Editing a Minibinder Against a Mannitol/Fructose-Specific Phosphotransferase IIA Component

The surface covered by this binder mixes two kinds of chemistry: greasy and aromatic side chains that reward close packing, and a crowd of positively charged ones that reward acids. It belongs to the mannitol/fructose-specific phosphotransferase system IIA component from Bacillales, one of the proteins that relay phosphoryl groups during bacterial sugar uptake. The structures and binding outcomes described here were all computed, none was measured, and whether any of these designs really binds is unknown.

Target sequence: MAGHEIIQLNPFILEEDIQRIQHSITKIKKERSHIKLKNHLISLFDPHLFQQNIYLYDEFEIIRLIGDKMVQLGFIENGGIDDIIGRERMSSTSFNNVAVPHSMHMNALKSAISIVLNDKPVKWGNNSIQIIALIALNKDERRIFRDIYDSFIKILSEPENVYLLLKSKNYNGFINSLLSLMEV

Starting binder sequence: MSEEFEKRFEKFMVKILKVAKELKSKKGKEFVNSLAFYINLGVDEEYLDDYIEKVKKILKKIKEEDKK

Predicted starting complex, target first:
């Protein structure tokens, strides 16, 4: 009876269908200079948007702390913080030990990625996470970031890569590790 | 026309994210959230109807899988 009919149809069937949508969107891919993509990704980071060991009670307090700094530095307007929190409340942006909070409205004044690396996990939705990558995008740069997104999220999806990034001692160490993880 | 696009797109995004929230499967939730962000980055007004149609079919399959 219980032989093995039990099909843990994990999402492999679903993944194939969804990859078709992704590939039809991204098929133009890969011929562009990898140097241009690397330079553009790096341009989204800023030493003042790199922090370590932020432990607050929930994701919304962390988003507000990061967002306040981004407002102070001119990357987003104050209303952008509420947009990011609102998006997070709809469904958590965390996966594995990473979270990627963002706004649905793409209304950043200047595009940037704010990074937090925690040596101990913090609760974020139903996950325990150690890397937070808050992504603030200007509407005009959506298409350019789309080309980078696959690489960036692919890096964050692998535990070995996350472990390497978490060993960073400072901003320059983080950037060097990230660059070494990008395939050329 | 651009304002109507933004309203339709926001409604579409909210529907996708609602599915992600309601799914029981952790991997299903993560996949649908990633899909939502990817769509948010790449949707052009010309292709919105095509995206909606294809994504509805995919979400229906995901929800059926999650019911087991």

On the target, the greasy part of the patch included M90, F95, M104, M106, I135, L137, F145 and Y149. The positive part included R87, R89, K139, R142, R143 and R146, with the acid D150 close by. The binder was a 68-residue bundle of three helices, and its first two helices supplied most of the contacts. In the starting model, binder L17 packed on target R87 and M90, binder F37 and L41 packed among the target's greasy residues, and binder E6 and D44 formed salt bridges with target K139 and R143. Each mutant below was built on the incumbent, meaning the best design so far, and was compared with it.

1. The first mutant combined three edits: E to A at position 10, K to R at position 21 and I to Q at position 58. In the incumbent, E10 grazed target M104 and H105, K21 grazed target R89, M90 and S91, and I58 on helix 3 packed on target I18. Compared with the incumbent, the trio was predicted to reduce affinity for the target severely, so the incumbent stayed. The model settled on no reliable placement, leaving no new contacts to read. One possible factor is that glutamine is a polar replacement for the isoleucine that had packed on I18, but the three edits cannot be separated.

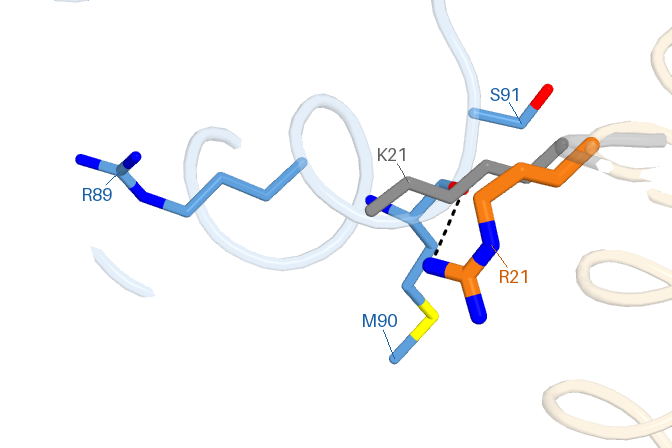
Close-up of the K to R edit at binder position 21, with the old side chain in gray, the new one in orange and target residues R89, M90 and S91 in blue. Only one of the repeated predictions is pictured each time, with dashes for its possible hydrogen bonds; some don't hold up in repeat predictions, and the text doesn't count them.

2. The next mutant carried one edit, V to A at position 14. This helix 1 valine packed on target M90. In the presence of the alanine, predicted binding to the target appeared essentially unaffected, and the incumbent was kept. A14 only grazed M90, as expected of a smaller side chain. Elsewhere, binder M13 now packed on target M104 and binder Y38 hydrogen-bonded to target R146, which may have made up for the lost packing.

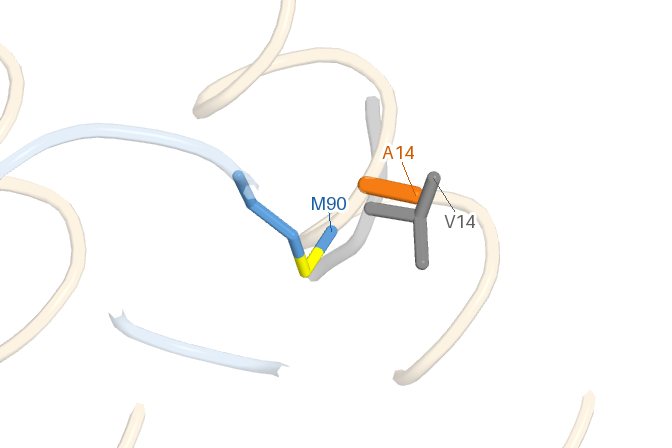
Close-up of the V to A edit at binder position 14, with target residue M90.

3. This mutant paired E to D at position 6 with L to F at position 17, both on helix 1. E6 held a salt bridge with target K139, and L17 packed on target R87 and M90. The sequence containing both edits was predicted to bound far more loosely, and it was not carried forward. No trustworthy pose emerged. Aspartate keeps the charge of glutamate on a shorter side chain, while phenylalanine is bulkier than leucine, so either change could have upset the fit; the mutant does not show which did.

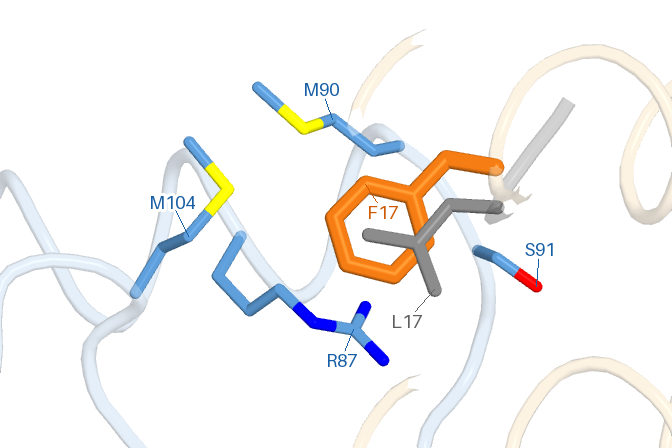
Close-up of the L to F edit at binder position 17, with target residues R87, M90, S91 and M104.

4. Here the only edit was D to T at position 44, in the loop after helix 2, where the aspartate formed a salt bridge with target R143. The substitution was predicted to reduce affinity for the target, and the incumbent remained in place. T44 made no lasting contact with the target. Threonine has no charge to offer an arginine, which probably explains the loss. New contacts from binder E10 to target H105, F37 to F145 and Y38 to I18 evidently did not compensate in the model.

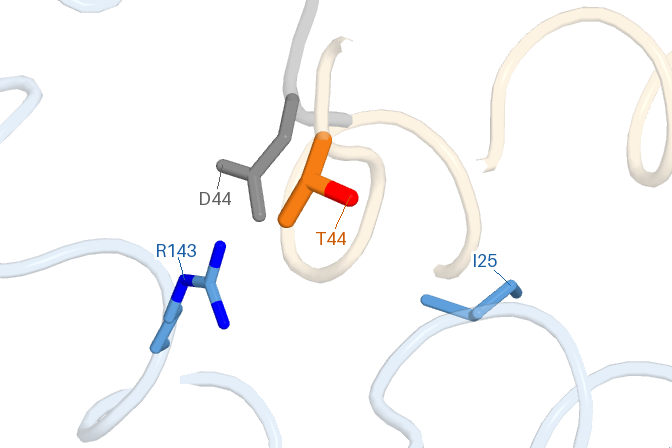
Close-up of the D to T edit at binder position 44, with target residues I25 and R143.

5. Two edits came together: L to K at position 41 and E to Q at position 65. L41, on helix 2, packed on target M106, F145, R146 and Y149, while E65 on helix 3 had no steady contact with the target. Under this pair, the predicted affinity of the binder moved sharply downward, and the incumbent held. The model gave no dependable pose. A likely contributor is the lysine, which would bring positive charge into a greasy pocket beside an arginine, although E65Q was not tested apart from it.

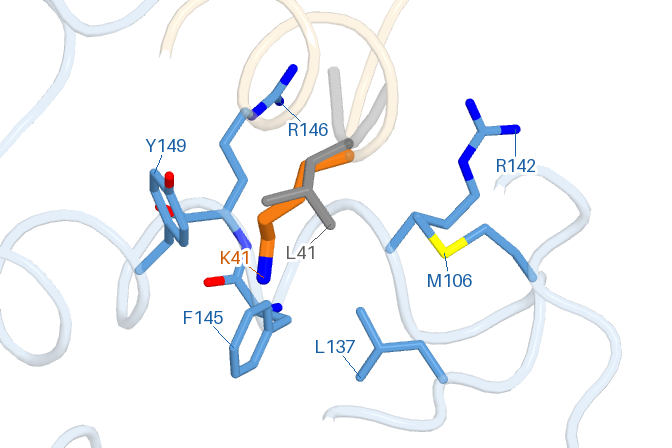
Close-up of the L to K edit at binder position 41, laid onto the earlier design's pose, with target residues M106, L137, R142, F145, R146 and Y149.

6. This mutant joined F to D at position 9 with F to M at position 31. F9 had no steady contact with the target, and F31 packed on target I18. Compared with the incumbent, the double edit was predicted to weaken affinity by a wide margin, and it was dropped. The pose was again too uncertain to interpret. Swapping a large aromatic for a charged aspartate is a drastic change even away from the target, but the contacts cannot assign the loss to either edit.

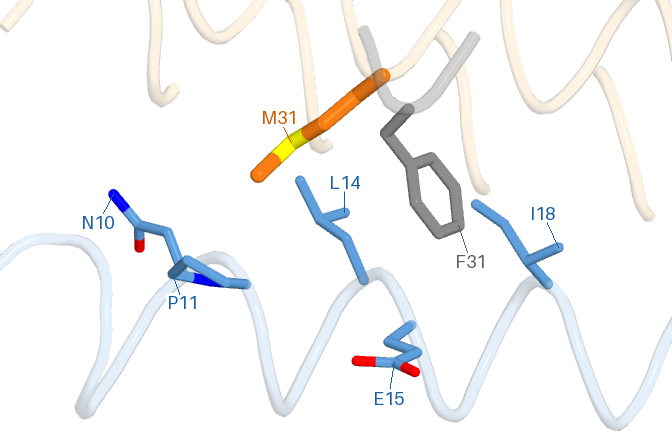
Close-up of the F to M edit at binder position 31, with target residues N10, P11, L14, E15 and I18.

7. The edits were S to N at position 34 and Y to K at position 38, both on helix 2. S34 hydrogen-bonded to target Y149, and Y38 packed on target I25, R146 and Y149. In the presence of both, predicted binding to the target appeared enhanced, and this mutant became the new incumbent. N34 kept its hydrogen bond and also packed on Y149. K38 stayed against Y149 and formed a salt bridge with target D150. The attraction between opposite charges is a plausible reason, though the two edits were never scored apart.

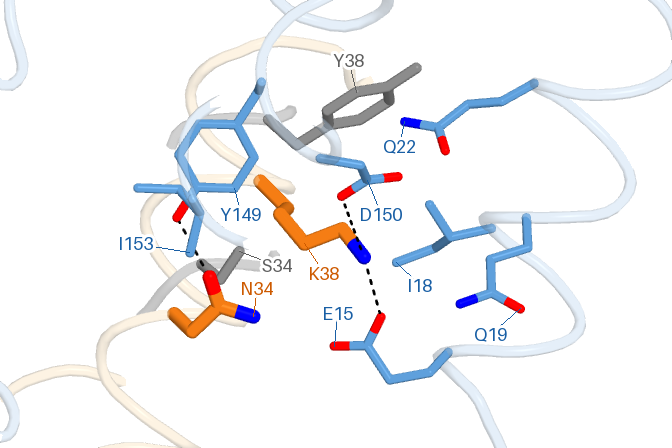
Close-up of the Y to K edit at binder position 38 and the S to N edit at position 34, with target residues E15, I18, Q19, Q22, Y149, D150 and I153.

8. A single edit followed, N to L at position 40. The asparagine side chain hydrogen-bonded to the backbone of target M104 and packed on target M104 and M106. The sequence containing leucine was predicted to bind the target more tightly, and it became the incumbent. L40 packed on M104, M106 and also L137, and its backbone hydrogen-bonded to target R142. Nearby, binder L41 packed on L137, and the backbones of L41 and V43 bonded to target R146 and R142. A greasy side chain probably suits this greasy patch better than a polar one.

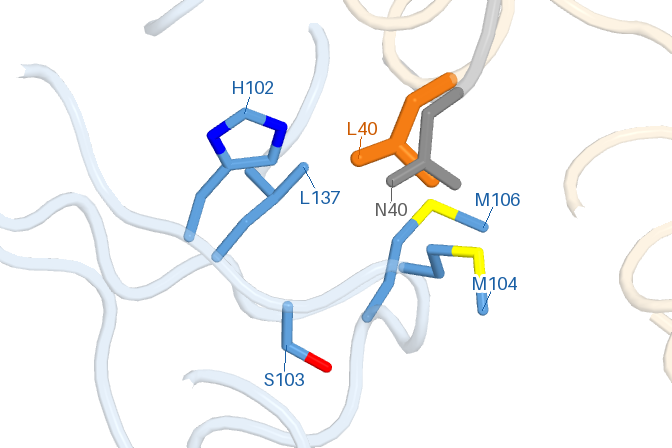
Close-up of the N to L edit at binder position 40, with target residues H102, S103, M104, M106 and L137.

9. Three edits were combined: E to D at position 10, F to K at position 37 and K to Q at position 54. In the incumbent, E10 hydrogen-bonded to target H105, F37 packed on target H102, I135 and Y149, and K54 merely grazed target I13. The triple substitution was predicted to cut affinity for the target heavily, and the incumbent stood. No pose could be relied on. Replacing an aromatic side chain with a charged one among H102, I135 and Y149 is a likely contributor, but the other two edits cannot be excluded.

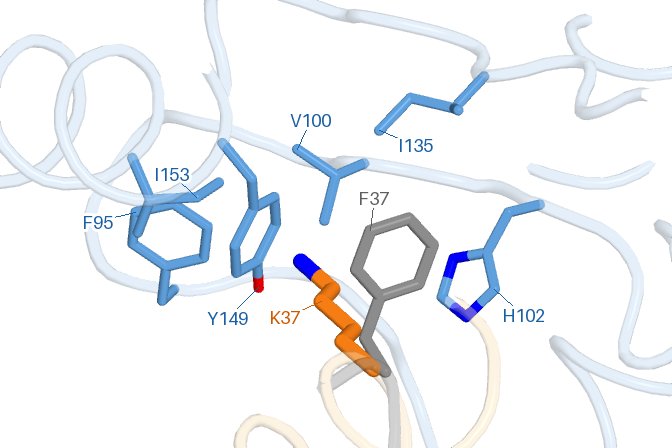
Close-up of the F to K edit at binder position 37, laid onto the earlier design's pose, with target residues F95, V100, H102, I135, Y149 and I153.

10. This mutant carried L to A at position 17, L to V at position 41 and E to R at position 65. L17 packed on target R87, M90 and M104. L41 packed on target L137, F145, R146 and Y149, with its backbone bonded to R146. E65 still had no steady contact. Under these edits, the predicted affinity of the binder fell steeply, and the incumbent was retained. The model offered no firm placement. Both leucines had been trimmed to smaller side chains, which may have cost packing, but the share of each edit is unknown.

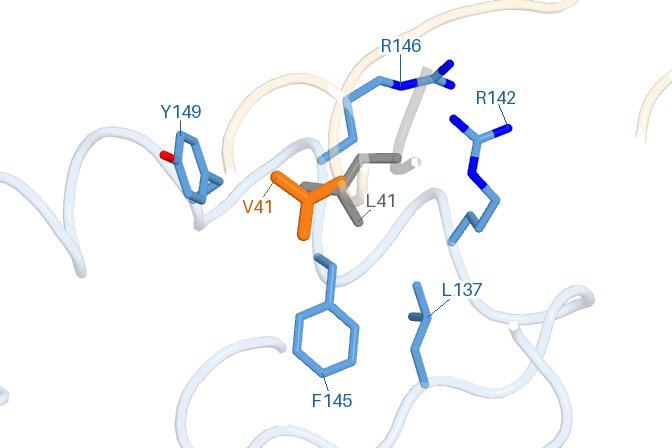
Close-up of the L to V edit at binder position 41, with target residues L137, R142, F145, R146 and Y149.

11. The sole edit was G to I at position 42, in the loop after helix 2. The glycine only grazed target R142 and R146. Compared with the incumbent, this mutant was predicted to enhance affinity for the target, and it took over as the incumbent. I42 packed on R146, binder M13 packed on target M104, and binder D44 formed a salt bridge with target R142. Isoleucine has a sizeable side chain where glycine has none, so added contact surface is a reasonable explanation.

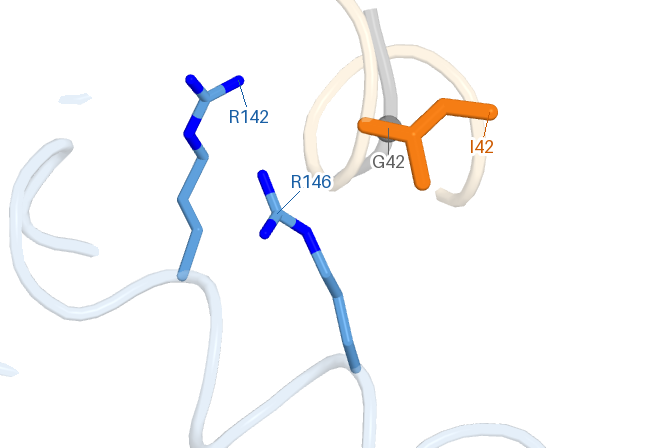
Close-up of the G to I edit at binder position 42, with target residues R142 and R146.

12. One position along, the edit was V to E at position 43. The valine's backbone hydrogen-bonded to target R142. In the presence of the glutamate, predicted binding to the target appeared diminished, and the incumbent was unchanged. This happened even though E43 packed on R142 and formed a salt bridge with target R146. At the same time, binder M1 lost its packing on target K139, L41 its packing on L137, and D44 its salt bridge with R142. These losses may have outweighed the new charge pairing.

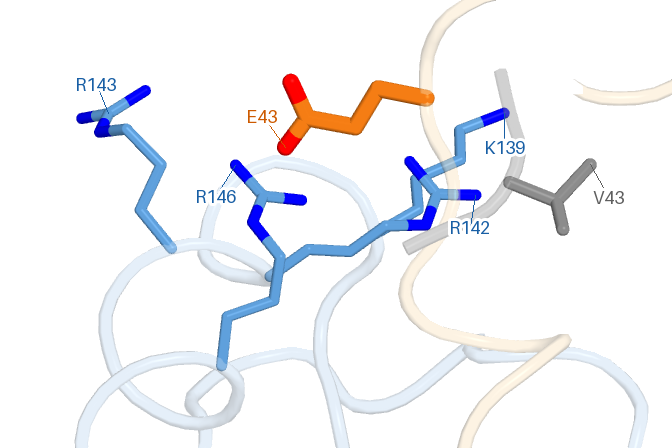
Close-up of the V to E edit at binder position 43, with the old binder laid onto the new pose and target residues K139, R142, R143 and R146.

13. The same V to E edit at position 43 now came with E to R at position 10 and E to H at position 30. E10 grazed target M104 and H105, E30 packed on target F95, and V43 made its backbone bond to R142. The sequence containing all three was predicted to bind the target more tightly, and it became the incumbent. R10 packed on M104 and H105. H30 kept F95 and added a hydrogen bond to target S157. E43 again packed on R142 and paired with R146. Binder E6, F9 and L17 gained contacts with target K139, M106 and S91, while M1, N33 and the backbone of L40 lost theirs with K139, R87 and R142. Since V43E alone had been predicted to hurt, the gain probably depended on the other edits or on the combination.

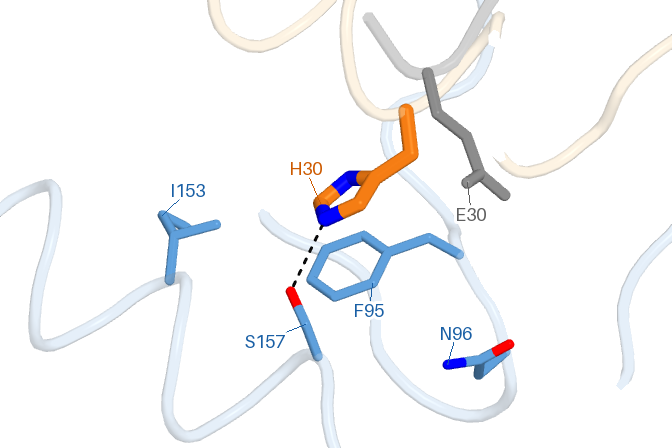
Close-up of the E to H edit at binder position 30, with target residues F95, N96, I153 and S157.

14. The edit here was K to Y at position 18, on helix 1, where the lysine had no steady contact with the target. The substitution was predicted to be nearly neutral for affinity, and the incumbent stayed. Y18 made no steady contact either, which fits a position that takes little part in the interface.

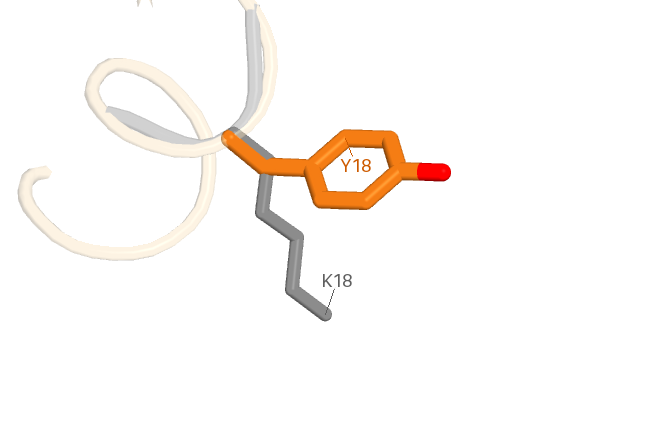
Close-up of the K to Y edit at binder position 18, where no target residue is close enough to be drawn.

15. Three edits came at once: K to E at position 21, L to F at position 40 and E to D at position 43. K21 grazed target R89, M90 and S91, L40 packed on target M104 and M106, and E43 packed on R142 and paired with R146. Under this trio, the predicted affinity of the binder dropped drastically, and the incumbent was kept. Yet E21 packed on M90 and S91 and hydrogen-bonded to S91, F40 added S103 and a backbone bond to R142, and D43 kept both of its partners. Binder F9 lost M106, H30 lost its bond to S157, and N33 lost its bond to the backbone of S92. The contacts do not account for so large a fall.

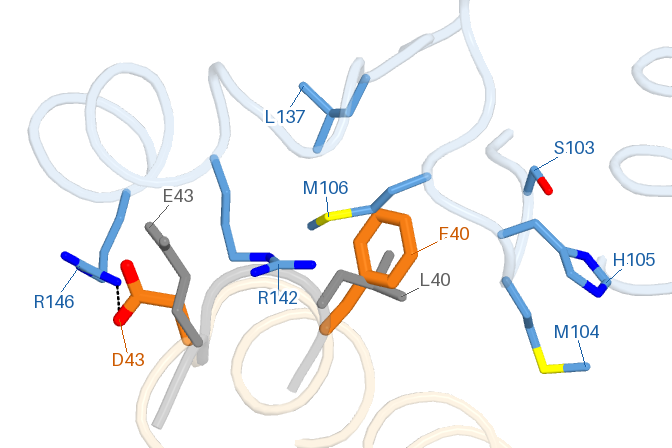
Close-up of the L to F edit at binder position 40 and the E to D edit at position 43, with target residues S103, M104, H105, M106, L137, R142 and R146.

16. This mutant combined M to A at position 13 with K to Y at position 18. M13 packed on target M104, while K18 had no steady contact. Compared with the incumbent, the pair was predicted to reduce affinity for the target, and it was not adopted. A13 only grazed M104, although binder L17 now packed there. Because K18Y had been nearly neutral alone on this same incumbent, the loss points to M13A, probably through the smaller side chain.

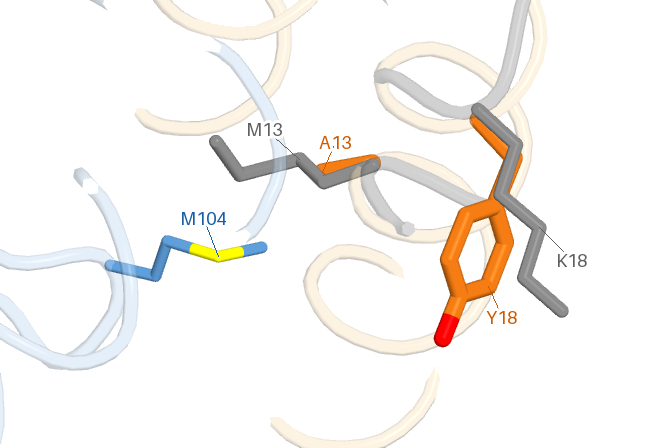
Close-up of the M to A edit at binder position 13 and the K to Y edit at position 18, with target residue M104.

17. The edit was L to A at position 17, this time alone. The leucine packed on target R87, M90 and S91. In the presence of alanine, predicted binding to the target appeared diminished, and the incumbent stayed. A17 only grazed those three residues. Binder K21 gained packing on S91, and N33 exchanged its hydrogen bond to S91 for one to R87. Lost greasy bulk is the likely reason.

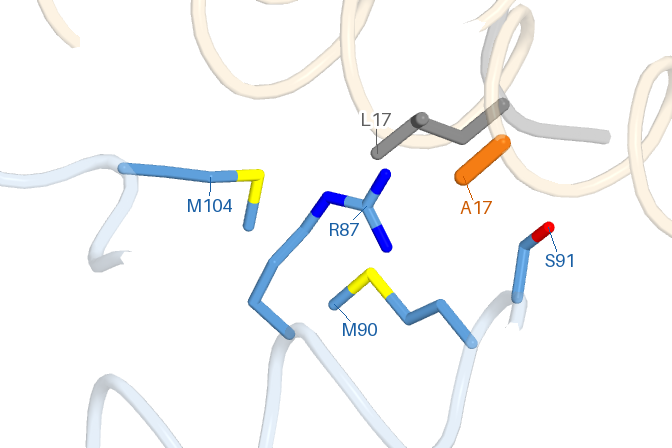
Close-up of the L to A edit at binder position 17, with target residues R87, M90, S91 and M104.

The best design overall was therefore mutant 13, which carried S34N, Y38K, N40L, G42I, E10R, E30H and V43E. It was predicted to bind far better than the starting design, with a confidently modelled interface.

Final binder sequence: MSEEFEKRFRKFMVKILKVAKELKSKKGKHFVNNLAFKILLIEDEEYLDDYIEKVKKILKKIKEEDKK

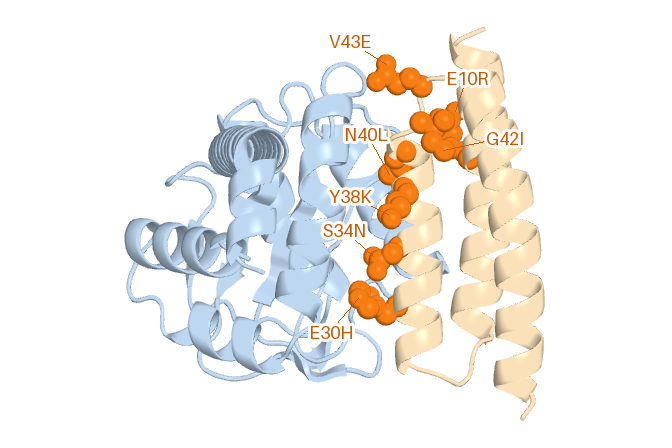
The whole final complex, with the target in pale blue, the binder in pale orange and the side chains that differ from the start shown as orange spheres.

Taken together, the predictions favor a binder that presents a greasy face along helices 1 and 2, with charges placed around it. Position 17 wants a leucine: alanine alone was predicted to hurt, and phenylalanine failed in company. Position 13 wants methionine's bulk against target M104, whereas position 14 tolerated alanine in the starting design. Position 40 favors leucine over asparagine beside target M104 and M106. Positions 37 and 41 probably need their phenylalanine and leucine, since every mutant that changed them fared much worse, though always with other edits present.

Around target R142, R143 and R146, the predictions favor acids, but context matters. Aspartate at position 44 was better than threonine, while glutamate at position 43 helped only alongside arginine at 10 and histidine at 30. Isoleucine at position 42 adds useful bulk. Lysine at position 38 suits target D150, with asparagine at 34 beside target Y149, although that pair was tested only together.

What the predictions advise against is trimming the greasy contacts at 13 and 17, removing the acid at 44 and, more tentatively, putting lysine at 37 or 41. Position 18, which does not touch the target, offers little to gain or lose.